Designing an antibody against a GNAT family N-acetyltransferase

A charged protein surface poses a chemical problem: its side chains are already well solvated, and a binder must compensate for the water it displaces. The site on this GNAT family N-acetyltransferase combined an acidic helix with polar loops and several arginines. The structures and binding outcomes below came from computational prediction, not measurement.

Target: MAALSFSPLRFSPQEIAEVVDLYTSNPEYCRAAGEYDPEDIRADRVEADLREESGTEGCEVLLARDARRQLVGLLCLLDRHPTDGQPWIGLLMVHGNSHRKGIGRLLANLVEERFRSEGRDGIRLAVLENNPAALAFWSSLGWQEIDRRADRQHGRPCIVMHKQLT

Starting antibody Fv: VH: EVQLVQSGAEVKKPGSSVKVSCKASGGSFSNVEFSWVRQAPGQGLEWMGAIVPDTGVPNYAQKFQGRVTITADESTSTAYMELSSLRSEDTAVYYCARLPVYSNVLEYWGQGTLVTVSS VL: NFMLTQPHSVSESPGKTVTISCTRSSGRIDRNSVQWYQQRPGSAPTTVIYEDNKRPSGVPDRFSGSIDSSSNSASLTISGLKTEDEADYYCQSVLGDSGILIFGGGTKLTVL

Computed backbone of the complex, before any changes:
Amino acid sequence: MAALSFSPLRFSPQEIAEVVDLYTSNPEYCRAAGEYDPEDIRADRVEADLREESGTEGCEVLLARDARRQLVGLLCLLDRHPTDGQPWIGLLMVHGNSHRKGIGRLLANLVEERFRSEGRDGIRLAVLENNPAALAFWSSLGWQEIDRRADRQHGRPCIVMHKQLT
Amino acid sequence: EVQLVQSGAEVKKPGSSVKVSCKASGGSFSNVEFSWVRQAPGQGLEWMGAIVPDTGVPNYAQKFQGRVTITADESTSTAYMELSSLRSEDTAVYYCARLPVYSNVLEYWGQGTLVTVSS
Amino acid sequence: NFMLTQPHSVSESPGKTVTISCTRSSGRIDRNSVQWYQQRPGSAPTTVIYEDNKRPSGVPDRFSGSIDSSSNSASLTISGLKTEDEADYYCQSVLGDSGILIFGGGTKLTVL
Repeated sequence: MAALSFSPLRFSPQEIAEVVDLYTSNPEYCRAAGEYDPEDIRADRVEADLREESGTEGCEVLLARDARRQLVGLLCLLDRHPTDGQPWIGLLMVHGNSHRKGIGRLLANLVEERFRSEGRDGIRLAVLENNPAALAFWSSLGWQEIDRRADRQHGRPCIVMHKQLT
Repeated sequence: EVQLVQSGAEVKKPGSSVKVSCKASGGSFSNVEFSWVRQAPGQGLEWMGAIVPDTGVPNYAQKFQGRVTITADESTSTAYMELSSLRSEDTAVYYCARLPVYSNVLEYWGQGTLVTVSS
Repeated sequence: NFMLTQPHSVSESPGKTVTISCTRSSGRIDRNSVQWYQQRPGSAPTTVIYEDNKRPSGVPDRFSGSIDSSSNSASLTISGLKTEDEADYYCQSVLGDSGILIFGGGTKLTVL
């Protein structure tokens, strides 16, 4: 598998265009999450949301690129969640052209290894109940349901998943 | 059902500290958060920080980082807010409030505790 | 962080309708739920609207909330105004997933 590189989103016009393209290549995710119209992904809204994430203490917004410098993924990572103090994956999105090529598994493993190397004992995320494909994906990677709760933002039913790193 | 009862009013000198308590009764202590909000005389509401008692994890507003400490004691169902290095502009009514962890709604409020900082 | 801007004061006569605005300075108003609190003098705030447009039990249906994505604002509307509605009103939202609560500056409603 080709090596992937991570870099912080710098919000250049080219990077924003690539991220909008990445969102546009994931219409089912956009539909399930409900934050963007999958047929009209607006750059100004995507940029505003990612700037808010990037400006939050302990939060990173990362671009994942393959050896040919193509954008294959977007990640939002939180070092210390305000509820449990654990690291969380806030977003892991794979470009539609890279689906079913093991990129999602590779990205998840790289994030897990990063936090393991930093001495963290666990990592968490939430899956919307209306997204069973995501639940299946994370379950296949050994993540386990530990709680069900409403999404803090809009009250949507979510499944909190955890993976032990030790 | 859920009730939040705060400690009584306090008069403090500049440079000292105050610790306000908030005792909760009724309801479950699972998946709840206690938030602290203050209001200076004639002014608006200002969020200071919060704690999740189940995990002991606090979250602070940037303005109060380094001066505020928020804690909880599950055995007594009591949350605490301590503000150090008091100044006259810290004169305010301090409220505790409770919310479910999954919610941003300050559902239950304490009666408020007046803290007066005067030389 | 963002700011939530409210008018400092509004006034209207009994029986009329008032709308209090809450404009978010940066980022999207519809990113997170918006709450509205009523505070009478000497009292703790109480919730009148939560999750944009929902009313807690006991809050009259003449209180309503709405979101306008195009103006990046939330609104509290009170119809059939009563003198008991005279109070301060605060909107509130959250910064992303951070758990940091943001309040608007507050609006004094006078019922003449």

Numbering is sequential along each chain. Antibody residues are marked VH or VL, and unmarked residues belong to the target. Each trial was compared with the baseline, the best design up to that point.

1. VL D30F and VL R31G replaced an aspartate paired with Arg45 and an arginine paired with Asp49, Glu52 and Glu53. The mutant was classified as strongly reducing predicted affinity. No reliable pose emerged. Losing these salt bridges was a plausible cause, although neither substitution could be blamed separately.

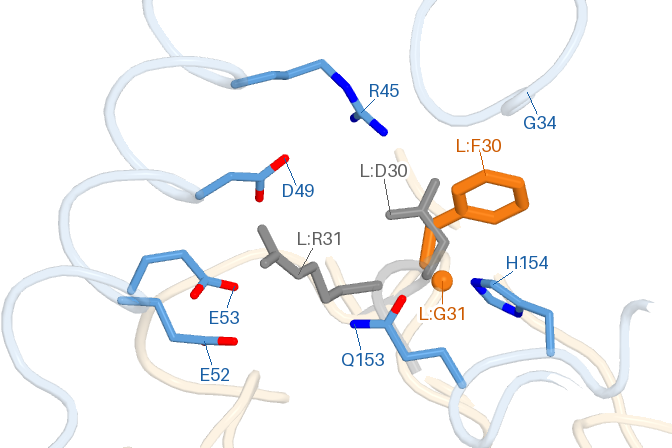
VL D30F and R31G are overlaid on the earlier pose near Arg45, Asp49, Glu52 and Glu53, with old side chains gray, new ones orange and target residues blue. Only one of the repeated predictions is pictured each time, with dashes for its possible hydrogen bonds; only those that persist from model to model count as bonds in the text.

2. VL D30G removed only the side chain paired with Arg45. Its effect on binding was evaluated, and the computed call was favorable, making this the baseline. Glycine kept the backbone hydrogen bond to His154. The salt bridge thus appeared dispensable, but the contacts did not explain the gain.

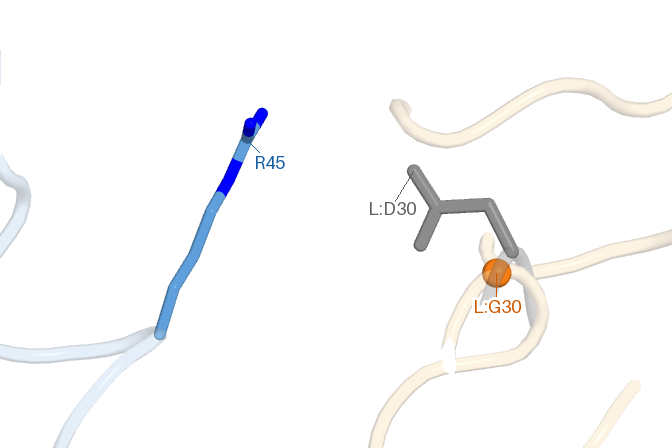
VL D30G is shown beside Arg45.

3. VH V57L enlarged a residue resting against Asp84 and Gly85, while VL R31E reversed the charge facing Asp49 and Glu53. Predicted binding got far worse. The antibody could not be placed with confidence, plausibly because glutamate repelled the acidic helix, though the leucine may have contributed.

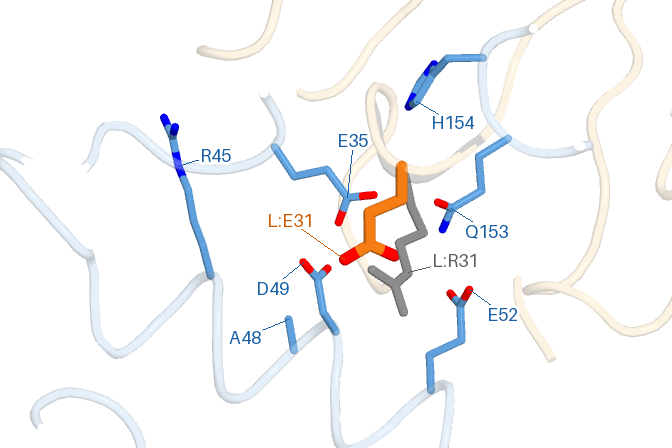
VL R31E is overlaid on the earlier pose near Glu35, Asp49 and Glu52.

4. VH Y102D replaced a ring touching His81, Thr83, Trp88 and Arg149. The predicted classification was affinity-neutral, and the baseline stood. Aspartate lay against Arg149 and Ala150 and hydrogen-bonded to the Ala150 backbone, perhaps offsetting the lost aromatic packing.

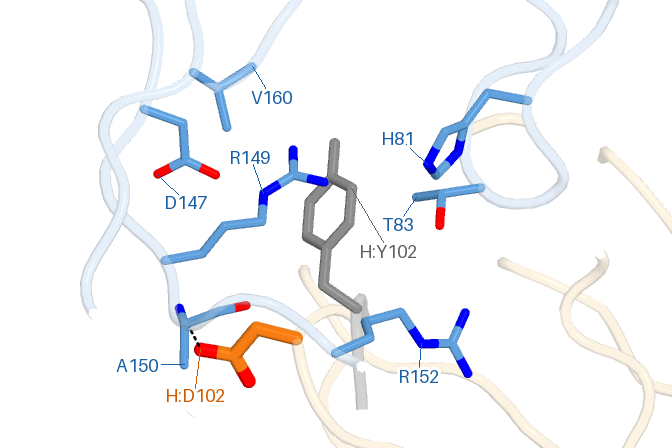
VH Y102D is shown with His81, Thr83, Arg149 and Ala150.

5. VH Y102D removed the same ring, now alongside VL G96K, at a glycine whose backbone bonded to Glu52. The computed call on binding was favorable, and both entered the baseline. The aspartate formed salt bridges with Arg149 and Arg152, while the lysine paired with Glu53 and touched Gln153. Since aspartate alone had been neutral, the gain probably required the lysine, acting independently or together with it.

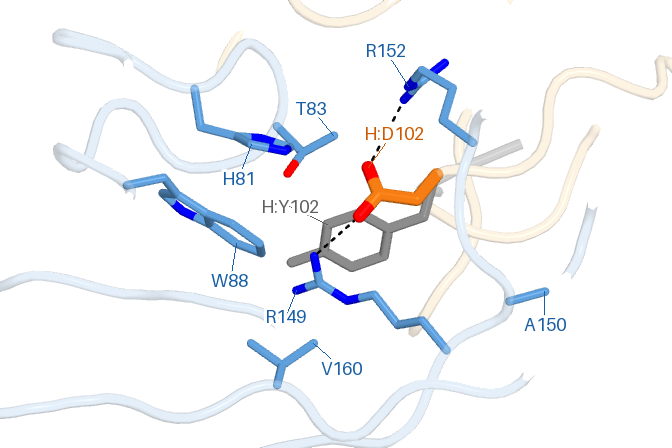
VH Y102D is shown with Trp88, Arg149 and Arg152.

6. VH N59E altered a contact with Pro82, VL D52S a glancing contact with His154, and VL G99L slight contacts with Pro82 and Arg152. Modelled binding got worse. Leucine settled against Pro82, but glutamate and serine found no stable partner. VH Thr55 and VH Val57 also lost contacts with the loop carrying Thr83, suggesting a loosened grip there.

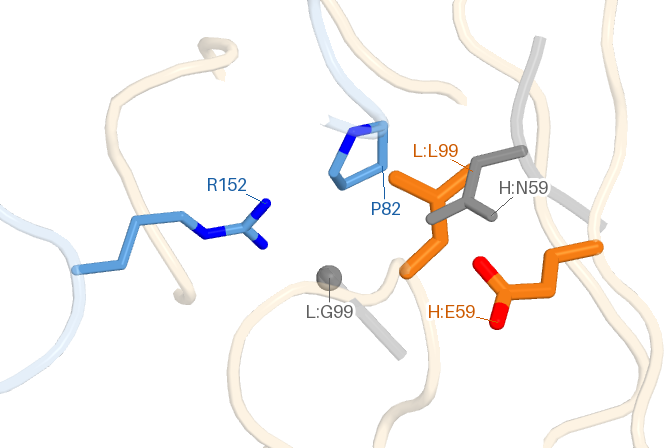
VL G99L and VH N59E are shown with Pro82 and Arg152.

7. VL S33N changed a residue bonded backbone to backbone with Gln153, and VL L95K replaced a leucine lying against Glu52. The pair was predicted to be strongly affinity-reducing. Without a dependable pose, the contacts could not show which substitution mattered, or why.

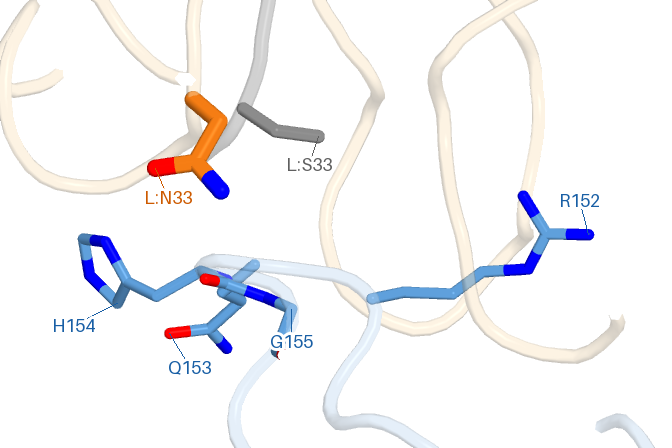
VL S33N is shown beside Gln153 and His154.

8. VH N31F replaced a residue grazing Asp147, and VH N104Y one that touched Arg152 and hydrogen-bonded to its backbone. The computed effect on binding was highly unfavorable. No trustworthy pose resulted. Tyrosine may have been too bulky for the polar contact at Arg152, but it was not tested alone.

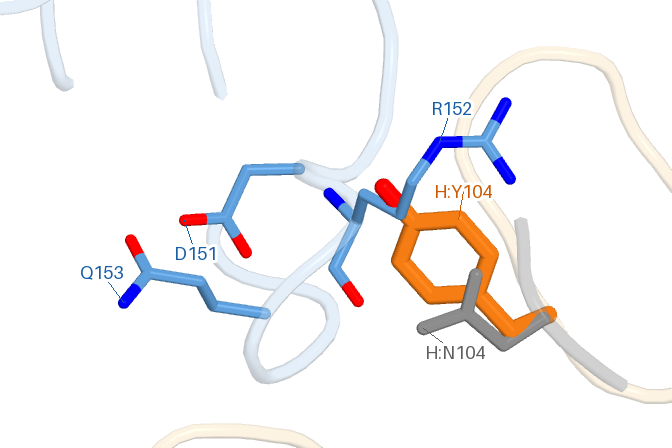
VH N104Y is overlaid on the earlier pose near Asp151, Arg152 and Gln153.

9. VL S33N revisited the backbone partner of Gln153, VL K96G removed the lysine paired with Glu53, and VL D97R replaced an aspartate that sat near Glu53 and touched Cys59 and Leu78. Predicted binding got better, and all three joined the baseline. Arginine took over the Glu53 salt bridge, lay against Leu78 and Gly90, and bonded to the Gly90 backbone. Glycine regained its bond to Glu52, while asparagine kept the Gln153 bond and touched His154. Exchanging repulsion for attraction at Glu53 plausibly helped, though credit could not be divided. Tolerance of asparagine here suggested that VL L95K had contributed to the loss in trial 7.

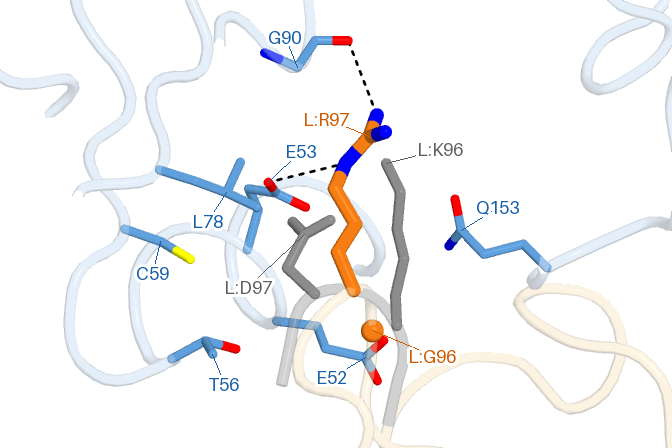
VL D97R and K96G are shown with Glu52, Glu53, Leu78 and Gly90.

10. VH D54E lengthened an acidic side chain with no lasting target contact. It was classified as neutral for predicted affinity and was not kept. Glutamate likewise found no partner, which probably explained the indifference.

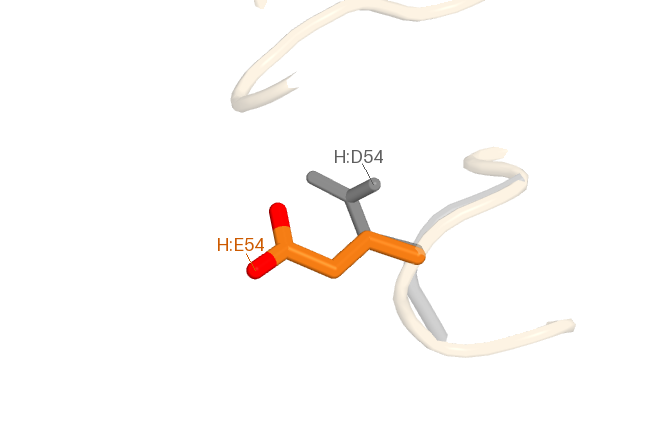
VH D54E is shown with no target residue close enough to draw.

11. VH S30R and VL V94A changed two residues that made no consistent contact with the target. The computed call on binding was favorable, and both entered the baseline. Neither new residue engaged the target steadily, so direct contacts did not explain the gain. An indirect adjustment was possible: VH Val57 and VH Asp102 now touched Thr83, and VH Asn59 touched Pro82.

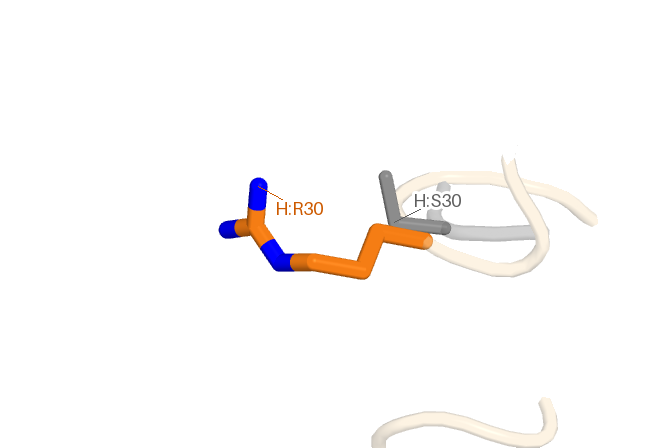
VH S30R is shown without any target residue in drawing range.

12. VH S103V changed a residue whose backbone bonded to Arg152, and VL R31L replaced the arginine now bridging Glu35, Asp49 and Glu53. Expected binding got much worse. Valine only brushed Arg152, while leucine rested against Asp49 and Glu52 and kept a backbone bond to His154. Nonpolar packing seemed a poor replacement for the salt bridges, although the valine could have shared the blame.

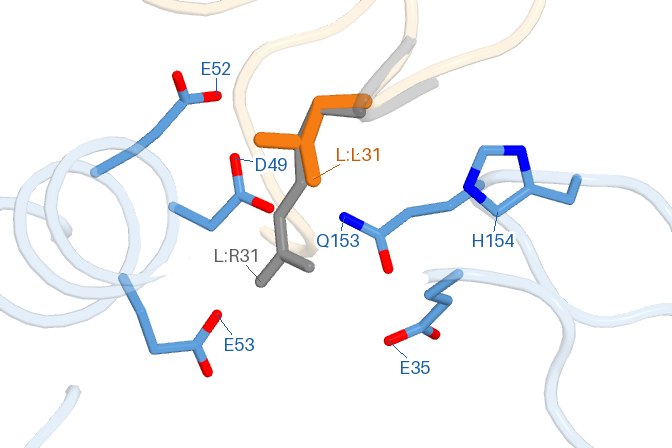
VL R31L is shown with Glu35, Asp49, Glu52 and Glu53.

13. VH D102Y restored tyrosine in place of the aspartate paired with Arg149 and Arg152. The predicted classification was affinity-reducing. The ring contacted His81, Thr83, Trp88, Arg149 and Val160, but the salt bridges were gone. Aspartate's advantage apparently depended on those bridges, which it had not formed in trial 4.

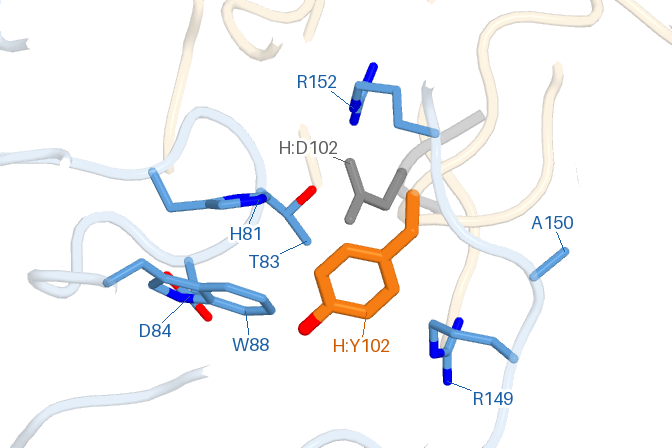
VH D102Y is shown with His81, Trp88, Arg149 and Arg152.

14. VL L95H and VL G96Y changed the leucine touching Glu52 and the glycine hydrogen-bonded to it. The computed call on binding was unfavorable. Histidine touched Thr56 instead, while tyrosine kept the backbone bond and lay against Glu52, Glu53 and Gln153. Elsewhere, VH Asp102 lost its Arg149 salt bridge and Thr83 contact, so the added bulk may have shifted the antibody.

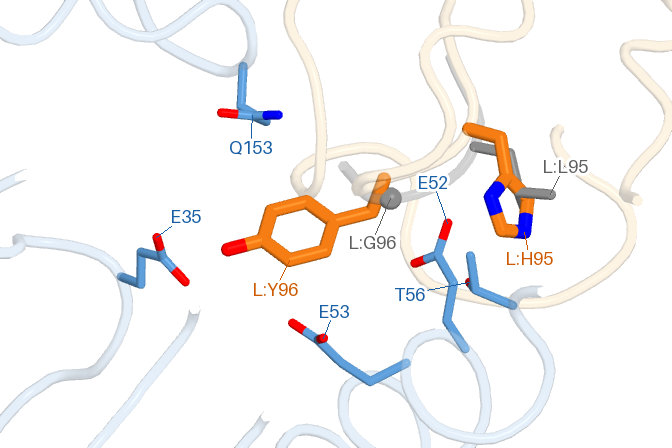
VL G96Y and L95H are shown with Glu52, Glu53, Thr56 and Gln153.

The best design came from trial 11 and was predicted to bind far better than the start, with a confidently modelled interface. It carried VH S30R and Y102D, with VL D30G, S33N, V94A and D97R.

Final antibody Fv: VH: EVQLVQSGAEVKKPGSSVKVSCKASGGSFRNVEFSWVRQAPGQGLEWMGAIVPDTGVPNYAQKFQGRVTITADESTSTAYMELSSLRSEDTAVYYCARLPVDSNVLEYWGQGTLVTVSS VL: NFMLTQPHSVSESPGKTVTISCTRSSGRIGRNNVQWYQQRPGSAPTTVIYEDNKRPSGVPDRFSGSIDSSSNSASLTISGLKTEDEADYYCQSALGRSGILIFGGGTKLTVL

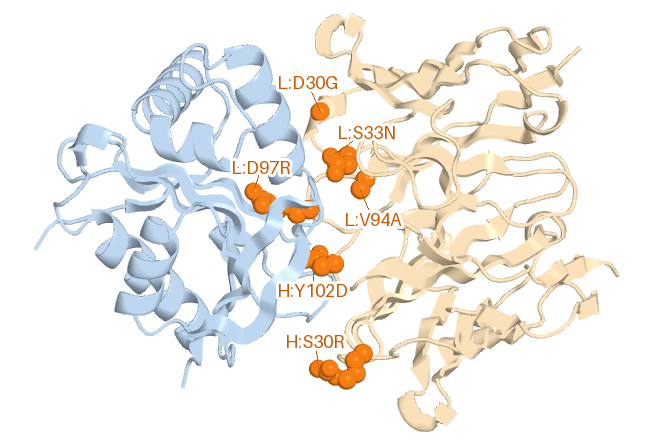
The final complex is shown with the target pale blue, the antibody pale orange and side chains that differ from the start as orange spheres.

The predictions favored matching charge to each patch of this target. The acidic helix was met by arginines at VL 24, 28, 31 and 97. Arg149 and Arg152 suited aspartate at VH 102, with VH Glu33 and the small polar VH Ser103 and VH Asn104 also holding Arg152. Compact side chains at VH 52, 55, 57 and 59 covered the loop from Pro82 to Gly85, and asparagines at VL 32 and 33 met Gln153 and His154.

The predictions argued against replacing VL Arg31 or VL Leu95, putting a large ring at VH 104, or loosening the hold on the Thr83 loop, although each warning came from combined substitutions. Extra aromatic packing was not favored where it came at the cost of salt bridges.